How do you get a small protein to cover a surface where prolines and aromatic rings sit among long, charged side chains? The rings call for close nonpolar packing, while the charges need either partners or access to water. That was the problem for this 79-residue minibinder against a DUF985 domain-containing protein. All structures and effects below came from computed assessments of the interface, with nothing measured experimentally.

Target sequence: MPTAAEIIARLELRPHPEGGHYRETFRDQTTDANGRSRSTLIYFLLARGERSHWHRIDAVESWHYYAGSPLTLRIAHDGCSQHEVRLGTDLLNGERPQAIVPADAWQTAETTGEWTLVGCTVAPAFEFAKFELAPKGWEP

Starting binder: DLELIVEALNAYLEKNFGLSFLEFDIEAELEEAVLEKGDITYWVWWKPKGDRLDVVMLAIDEDGNYETYKFSVPLPKRR

The binder met the target mainly with its strands. Its first two strands set E27 and E32 against target R14, while W43, W45, V56 and L58 in the next two covered a patch around target P17 and F128. On strand 5, Y66 lay against target L133 and A134.

Step 1 made the mutations E27->D, W43->F, W45->N and Y66->N, and computed binding went up. F43 kept the tryptophan's contacts with target P15, H16 and P17 and added F128, while N66 stayed on target L133 and hydrogen-bonded to the A134 backbone. On the other hand, N45 lost target P17, and D27 lost the salt bridge to target R14. No single mutation could be credited, and all four were carried forward.

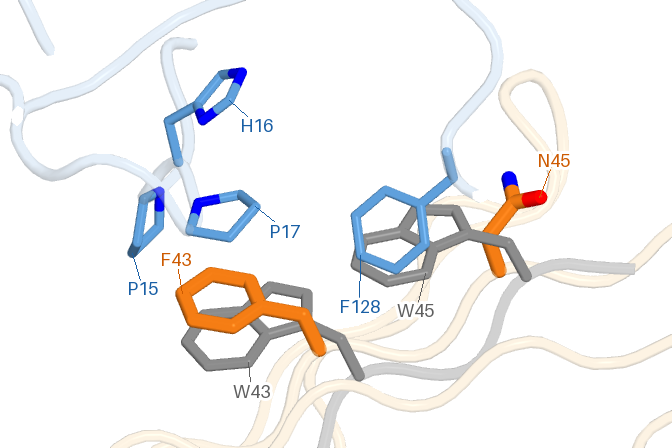
W43->F and W45->N beside target P15, H16, P17 and F128, with old side chains gray, new ones orange and target residues blue. These views use one predicted model apiece and draw its polar contacts as dashes; a bond that most other predictions lack is treated as absent in the text.

Step 2 tried D25->E, V34->E, F43->Y and D63->K, and ranked far lower than the best design so far. Beforehand, D25 had held target R14 through a salt bridge and a backbone hydrogen bond, and loop residue D63 had rested on target K136. The mutant could not be placed reliably, so there were no new contacts to explain the drop.

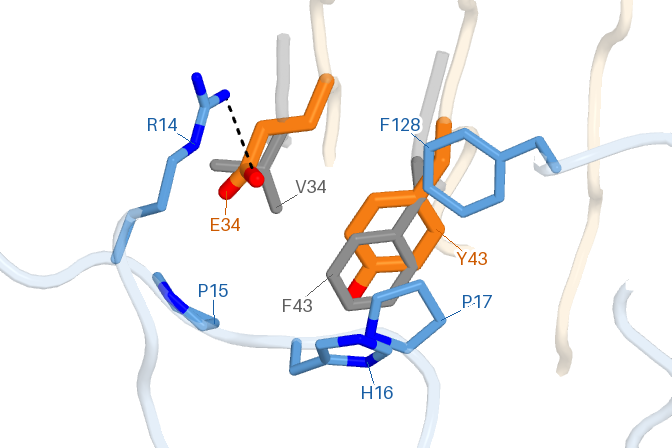
F43->Y and V34->E with target R14, P15, H16, P17 and F128.

With A33->G and V34->K on strand 2, step 3 weakened the modelled interaction. Both original residues had grazed target R14; G33 now had no stable contact, and K34 lay against target P15. Glycine tends to destabilize strands, which may have outweighed the added packing. Binder K47 also came near the like charge of target R27.

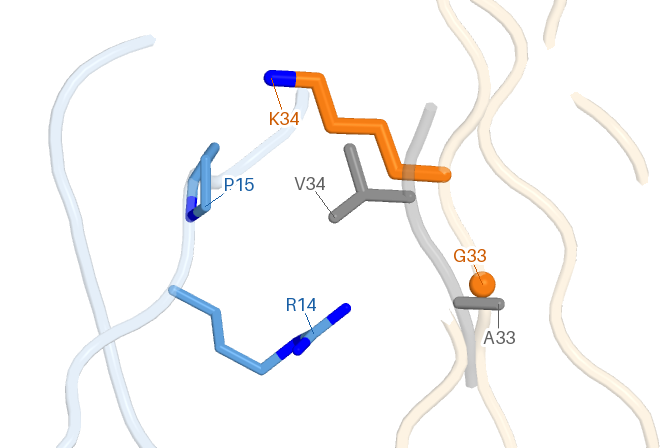
V34->K and A33->G with target R14 and P15.

In step 4, F43->V alone sent computed binding sharply down. The phenyl ring on strand 3 had spanned target P15, H16, P17 and F128, and with valine no dependable binding arrangement emerged. A short, branched side chain presumably could not cover that stretch.

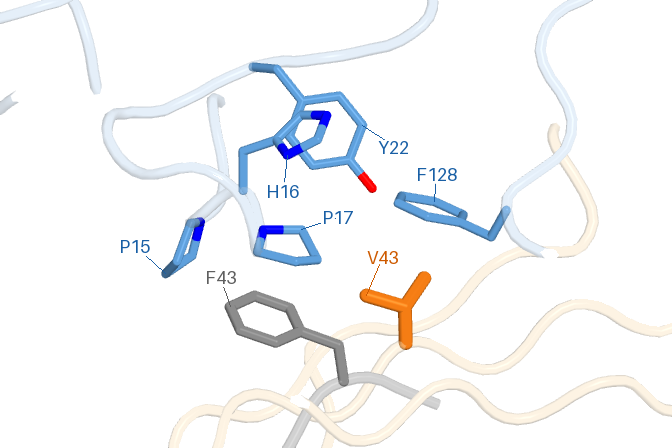
F43->V among target P15, H16, P17, Y22 and F128.

Step 5 combined V56->F, N65->Q and K70->M, and the design was predicted to bind more weakly. F56 kept target F128 but lost A129, Q65 retreated to a light touch on target K136, and methionine could not replace the lysine's hydrogen bond to the target A129 backbone. Any of these losses could have contributed.

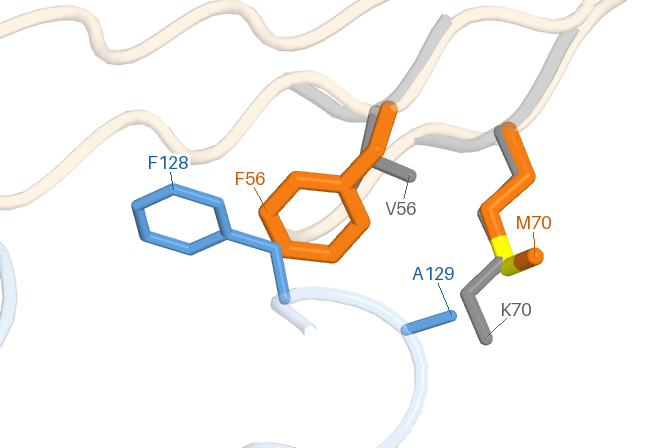
V56->F and K70->M beside target F128 and A129.

Step 6, F43->Y on its own, ranked lower. Tyrosine still covered target P15, H16 and P17, though no longer F128. The only chemical difference was a hydroxyl, so a reasonable inference is that this polar tip was awkward to accommodate or shifted the ring.

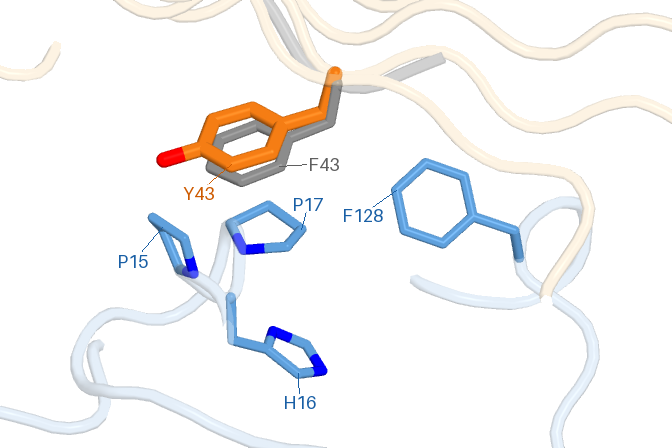
F43->Y against target P15, H16, P17 and F128.

Step 7 made I60->V on strand 4, and the modelled interaction got stronger. Isoleucine had packed against target P17 and L133, which valine only brushed, so the local contacts did not explain the gain. The smaller residue may have let the binder settle differently, since salt bridges appeared from D27 to target R23 and from E32 to target R14. V60 was kept. F43 no longer packed against target F128 here, suggesting that this particular contact was dispensable.

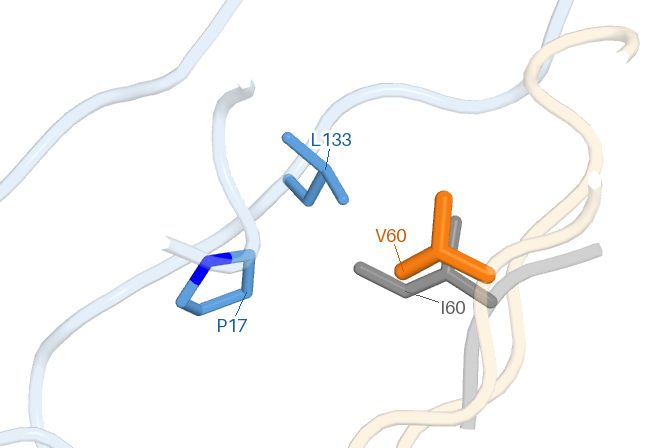
I60->V next to target P17 and L133.

L30->Y, F43->L and N66->L made up step 8, and computed binding fell steeply. Loop residue 30 went from skimming target R23 and E24 to packing along target E24 through R27, with backbone hydrogen bonds. However, L43 left target P15 and H16 for Y22 and F128, and L66 lost the hydrogen bond to target A134. The broader loop contact evidently did not compensate.

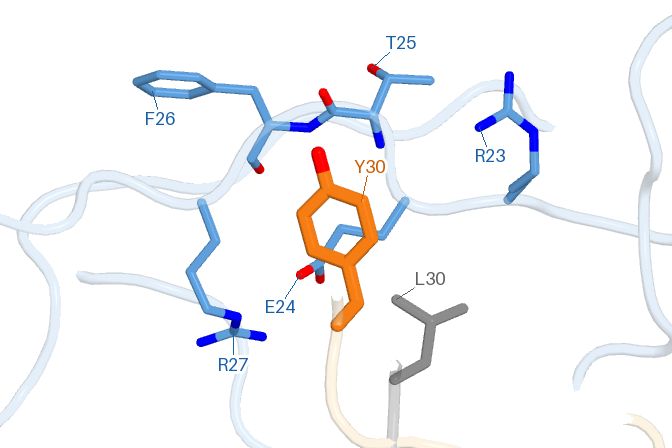
L30->Y alongside target R23, E24, T25, F26 and R27.

Step 9 tested E32->I, which left computed binding about level. On strand 2, the glutamate's salt bridge to target R14 and hydrogen bond to target Y22 gave way to packing against target F128. This looked like an even trade of polar for nonpolar contact, and E32 stayed.

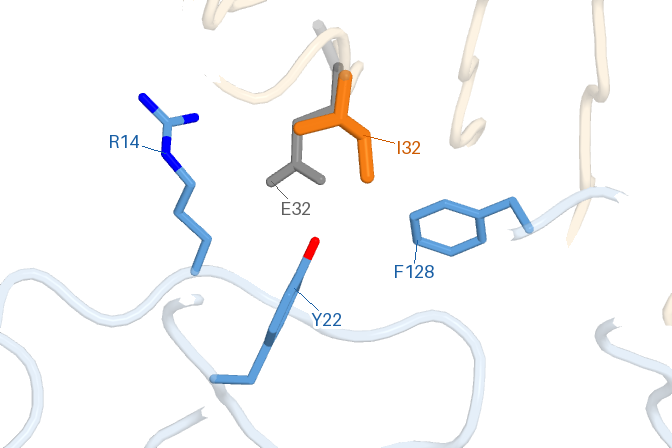
E32->I with target R14, Y22 and F128.

For step 10, the mutations were E32->D, F43->M, V56->L and N66->G, and the design ranked lower. The shorter D32 still paired with target R14 but missed Y22, M43 abandoned target P15 and H16, and G66 had no side chain to bond to target A134. L56 kept valine's partners, so the other three were the more obvious suspects.

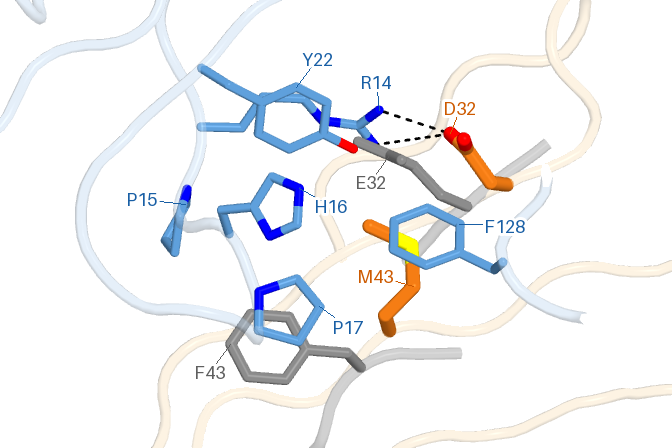
F43->M and E32->D among target R14, P15, H16, P17, Y22 and F128.

Step 11 brought together E32->D, V34->F, F43->L and K70->A, giving a much weaker modelled interaction. It removed both the ring that had covered target P15 through P17 and the amine that had bonded to target A129. No trustworthy placement was found, so the cause remained uncertain.

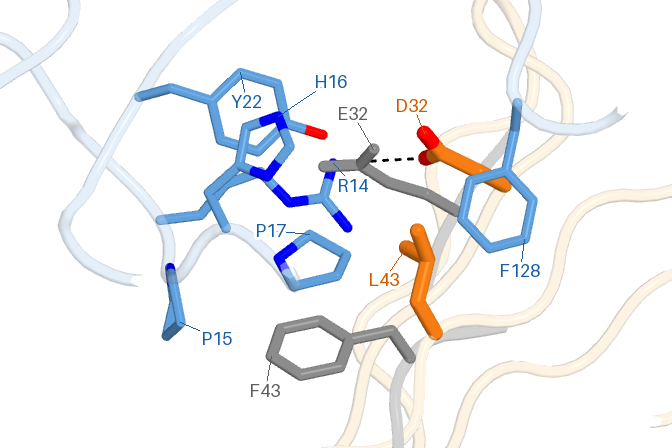
F43->L and E32->D with target R14, P15, H16, P17, Y22 and F128.

After E32->I, A33->I, D51->N and L58->I in step 12, the ranking was essentially unchanged. I32 again exchanged polar contacts for target F128, and I58 touched target P17 and F131 just as leucine had. Neither I33 nor loop residue N51 had a lasting contact. None of the four was adopted from this step.

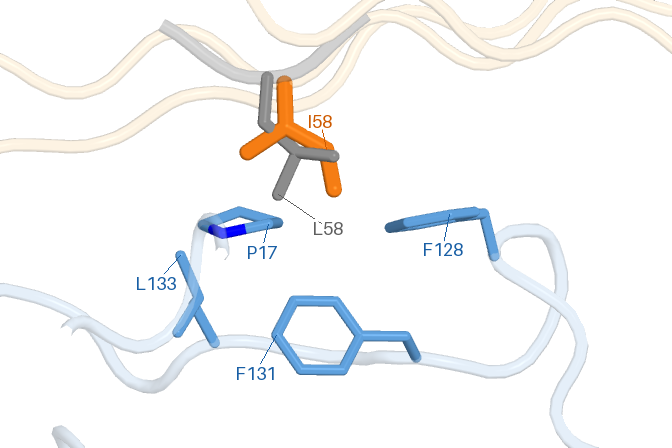
L58->I beside target P17, F128, F131 and L133.

Step 13 paired L30->E with F43->L, and the result was predicted to bind far more weakly. E30 gained a salt bridge to target R27 but sat beside the negative charge of target E24. L43 once more lost target P15 and H16. Every design with leucine there had dropped heavily, which implicated it, although it was never tested alone.

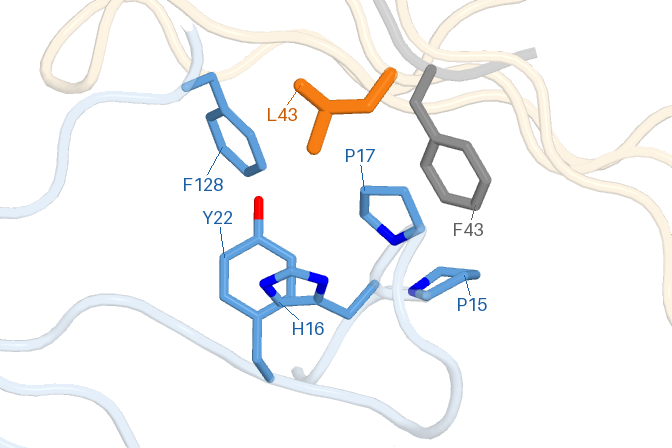
F43->L against target P15, H16, P17, Y22 and F128.

Step 14 paired V34->I with L58->I, and computed binding rose. With one more carbon, I34 packed against target R14 and P15, which valine had only grazed. I58 kept the same partners, target P17 and F131, while D63 gained a backbone hydrogen bond to target K136. The contacts pointed toward position 34 without isolating it. Both mutations joined the best design so far.

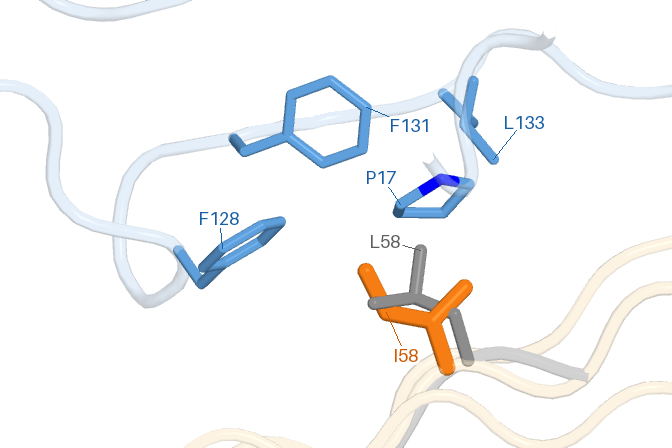
L58->I with target P17, F128, F131 and L133.

Step 15 introduced D27->E, E36->K and N45->Y, and ranked higher. Y45 on strand 3 covered target P17 as well as F128, plausibly because aromatic faces pack well against proline rings. E27, the starting residue again, traded a salt bridge with target R23 for packing on target R14. Position 36 had no steady contact before or after. All three were retained, their separate shares unknown.

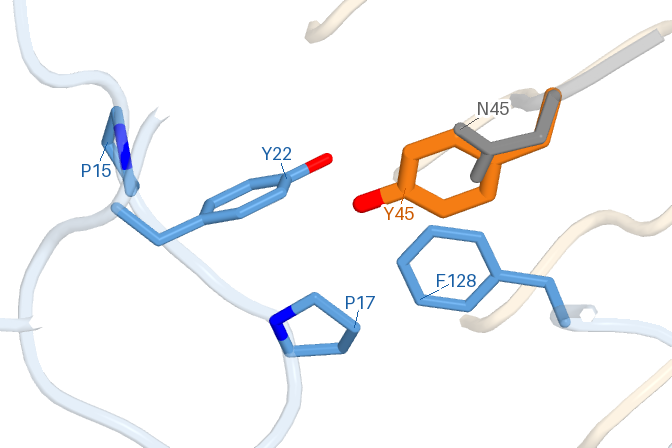
N45->Y near target P15, P17, Y22 and F128.

In step 16, L30->K, F43->Y, Y45->W and V56->I made the modelled interaction much weaker. Positions 43, 45 and 56 kept their target partners, while K30 lost leucine's faint contacts and I34 slipped off target P15. That hardly accounted for so large a fall. Tyrosine at 43 had already been unfavorable alone, and enlarging three nearby side chains may have added crowding.

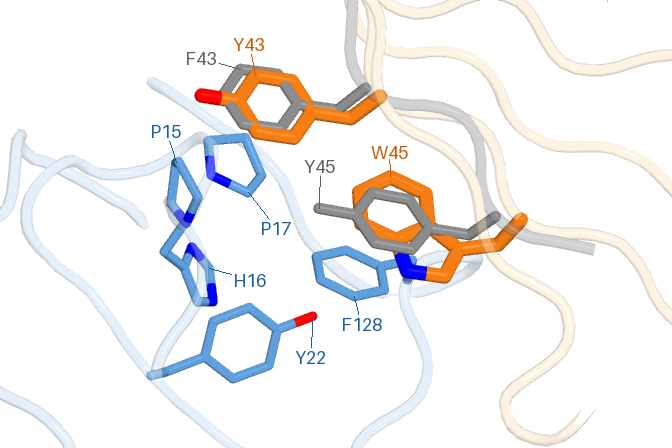
F43->Y and Y45->W among target P15, H16, P17, Y22 and F128.

Step 17 applied E27->I and E32->Y, and computed binding went down. Both new residues still packed against target R14, but its salt bridges to binder positions 25 and 32 vanished, along with the hydrogen bond to target Y22. Since isoleucine had been tolerated at 32, losing that acid alone was an unlikely explanation. Tyrosine's bulk, or the removal of two acids together, may have mattered.

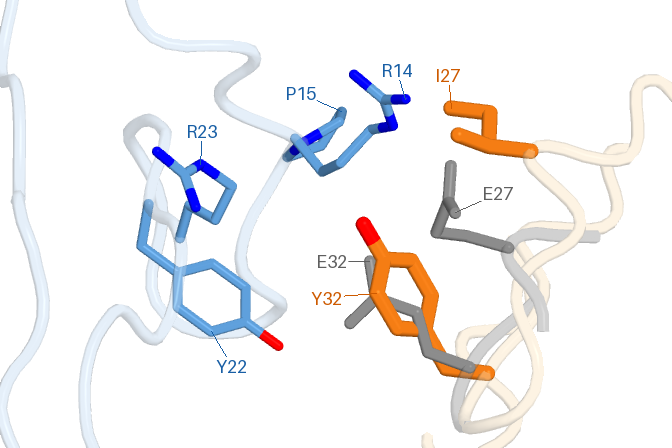
E32->Y and E27->I beside target R14, P15, Y22 and R23.

Step 18 carried I34->E, I58->W, N65->E and N66->Y, and ranked far lower. E34 formed a salt bridge with target R14 but lost P15, and E65 paired with target K136. W58 extended its packing to target F128 and L133, and Y66 reached target H53. Meanwhile, the salt bridges from D25 to target R14 and from K47 to target E127 broke, and V56 left target A129. The large rings may have gained contacts by displacing the rest of the interface.

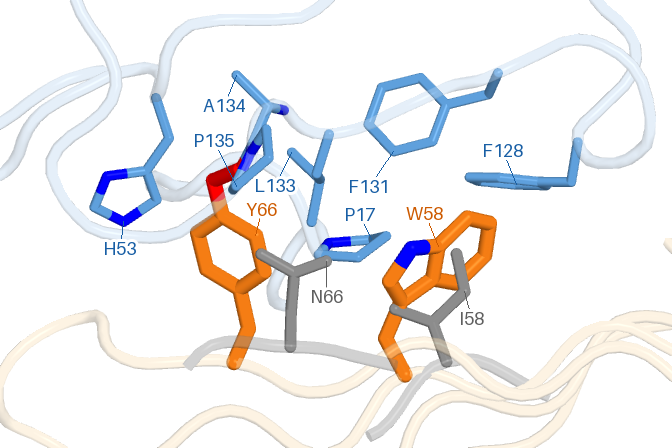
N66->Y and I58->W with target P17, H53, F128, F131, L133, A134 and P135.

The best design overall came from step 15. It had a confidently modelled interface and was predicted to bind far more tightly than the start, through the net mutations V34->I, E36->K, W43->F, W45->Y, L58->I, I60->V and Y66->N.

Final binder: DLELIVEALNAYLEKNFGLSFLEFDIEAELEEAILKKGDITYFVYWKPKGDRLDVVMIAVDEDGNNETYKFSVPLPKRR

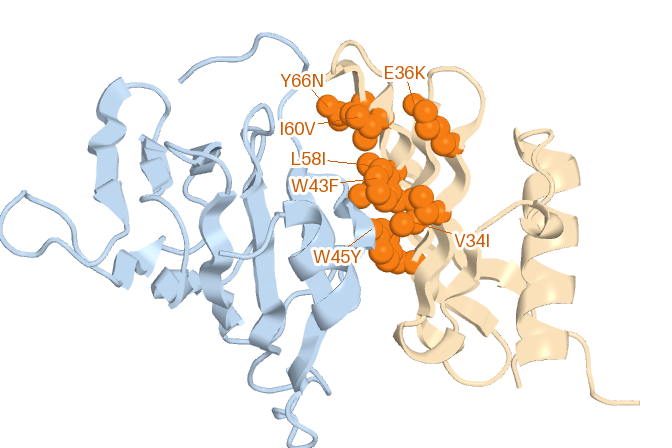
The whole final complex, with the target pale blue, the binder pale orange and side chains that differ from the start as orange spheres.

For this target, the predictions favored a closely fitted nonpolar center. The clearest preference was phenylalanine at binder position 43, lying across target P15, H16 and P17. Around it, the best design used tyrosine at 45 for target P17 and F128, and modest branched side chains at 34, 56 and 58, although the evidence for these came from combined mutations. At 60, valine was favored over isoleucine in a direct comparison.

At the edges, the favored arrangement was polar: D25, E27 and E32 around target R14, K47 paired with target E127, D63 and N65 at target K136, and N66 and K70 bonding to the target backbone at A134 and A129. Position 32 also tolerated isoleucine. The predictions argued against an aliphatic side chain or an added hydroxyl at 43 and, more tentatively, against large rings at 56 and 58, glycine in the strands, or removing several acids near target R14 at once.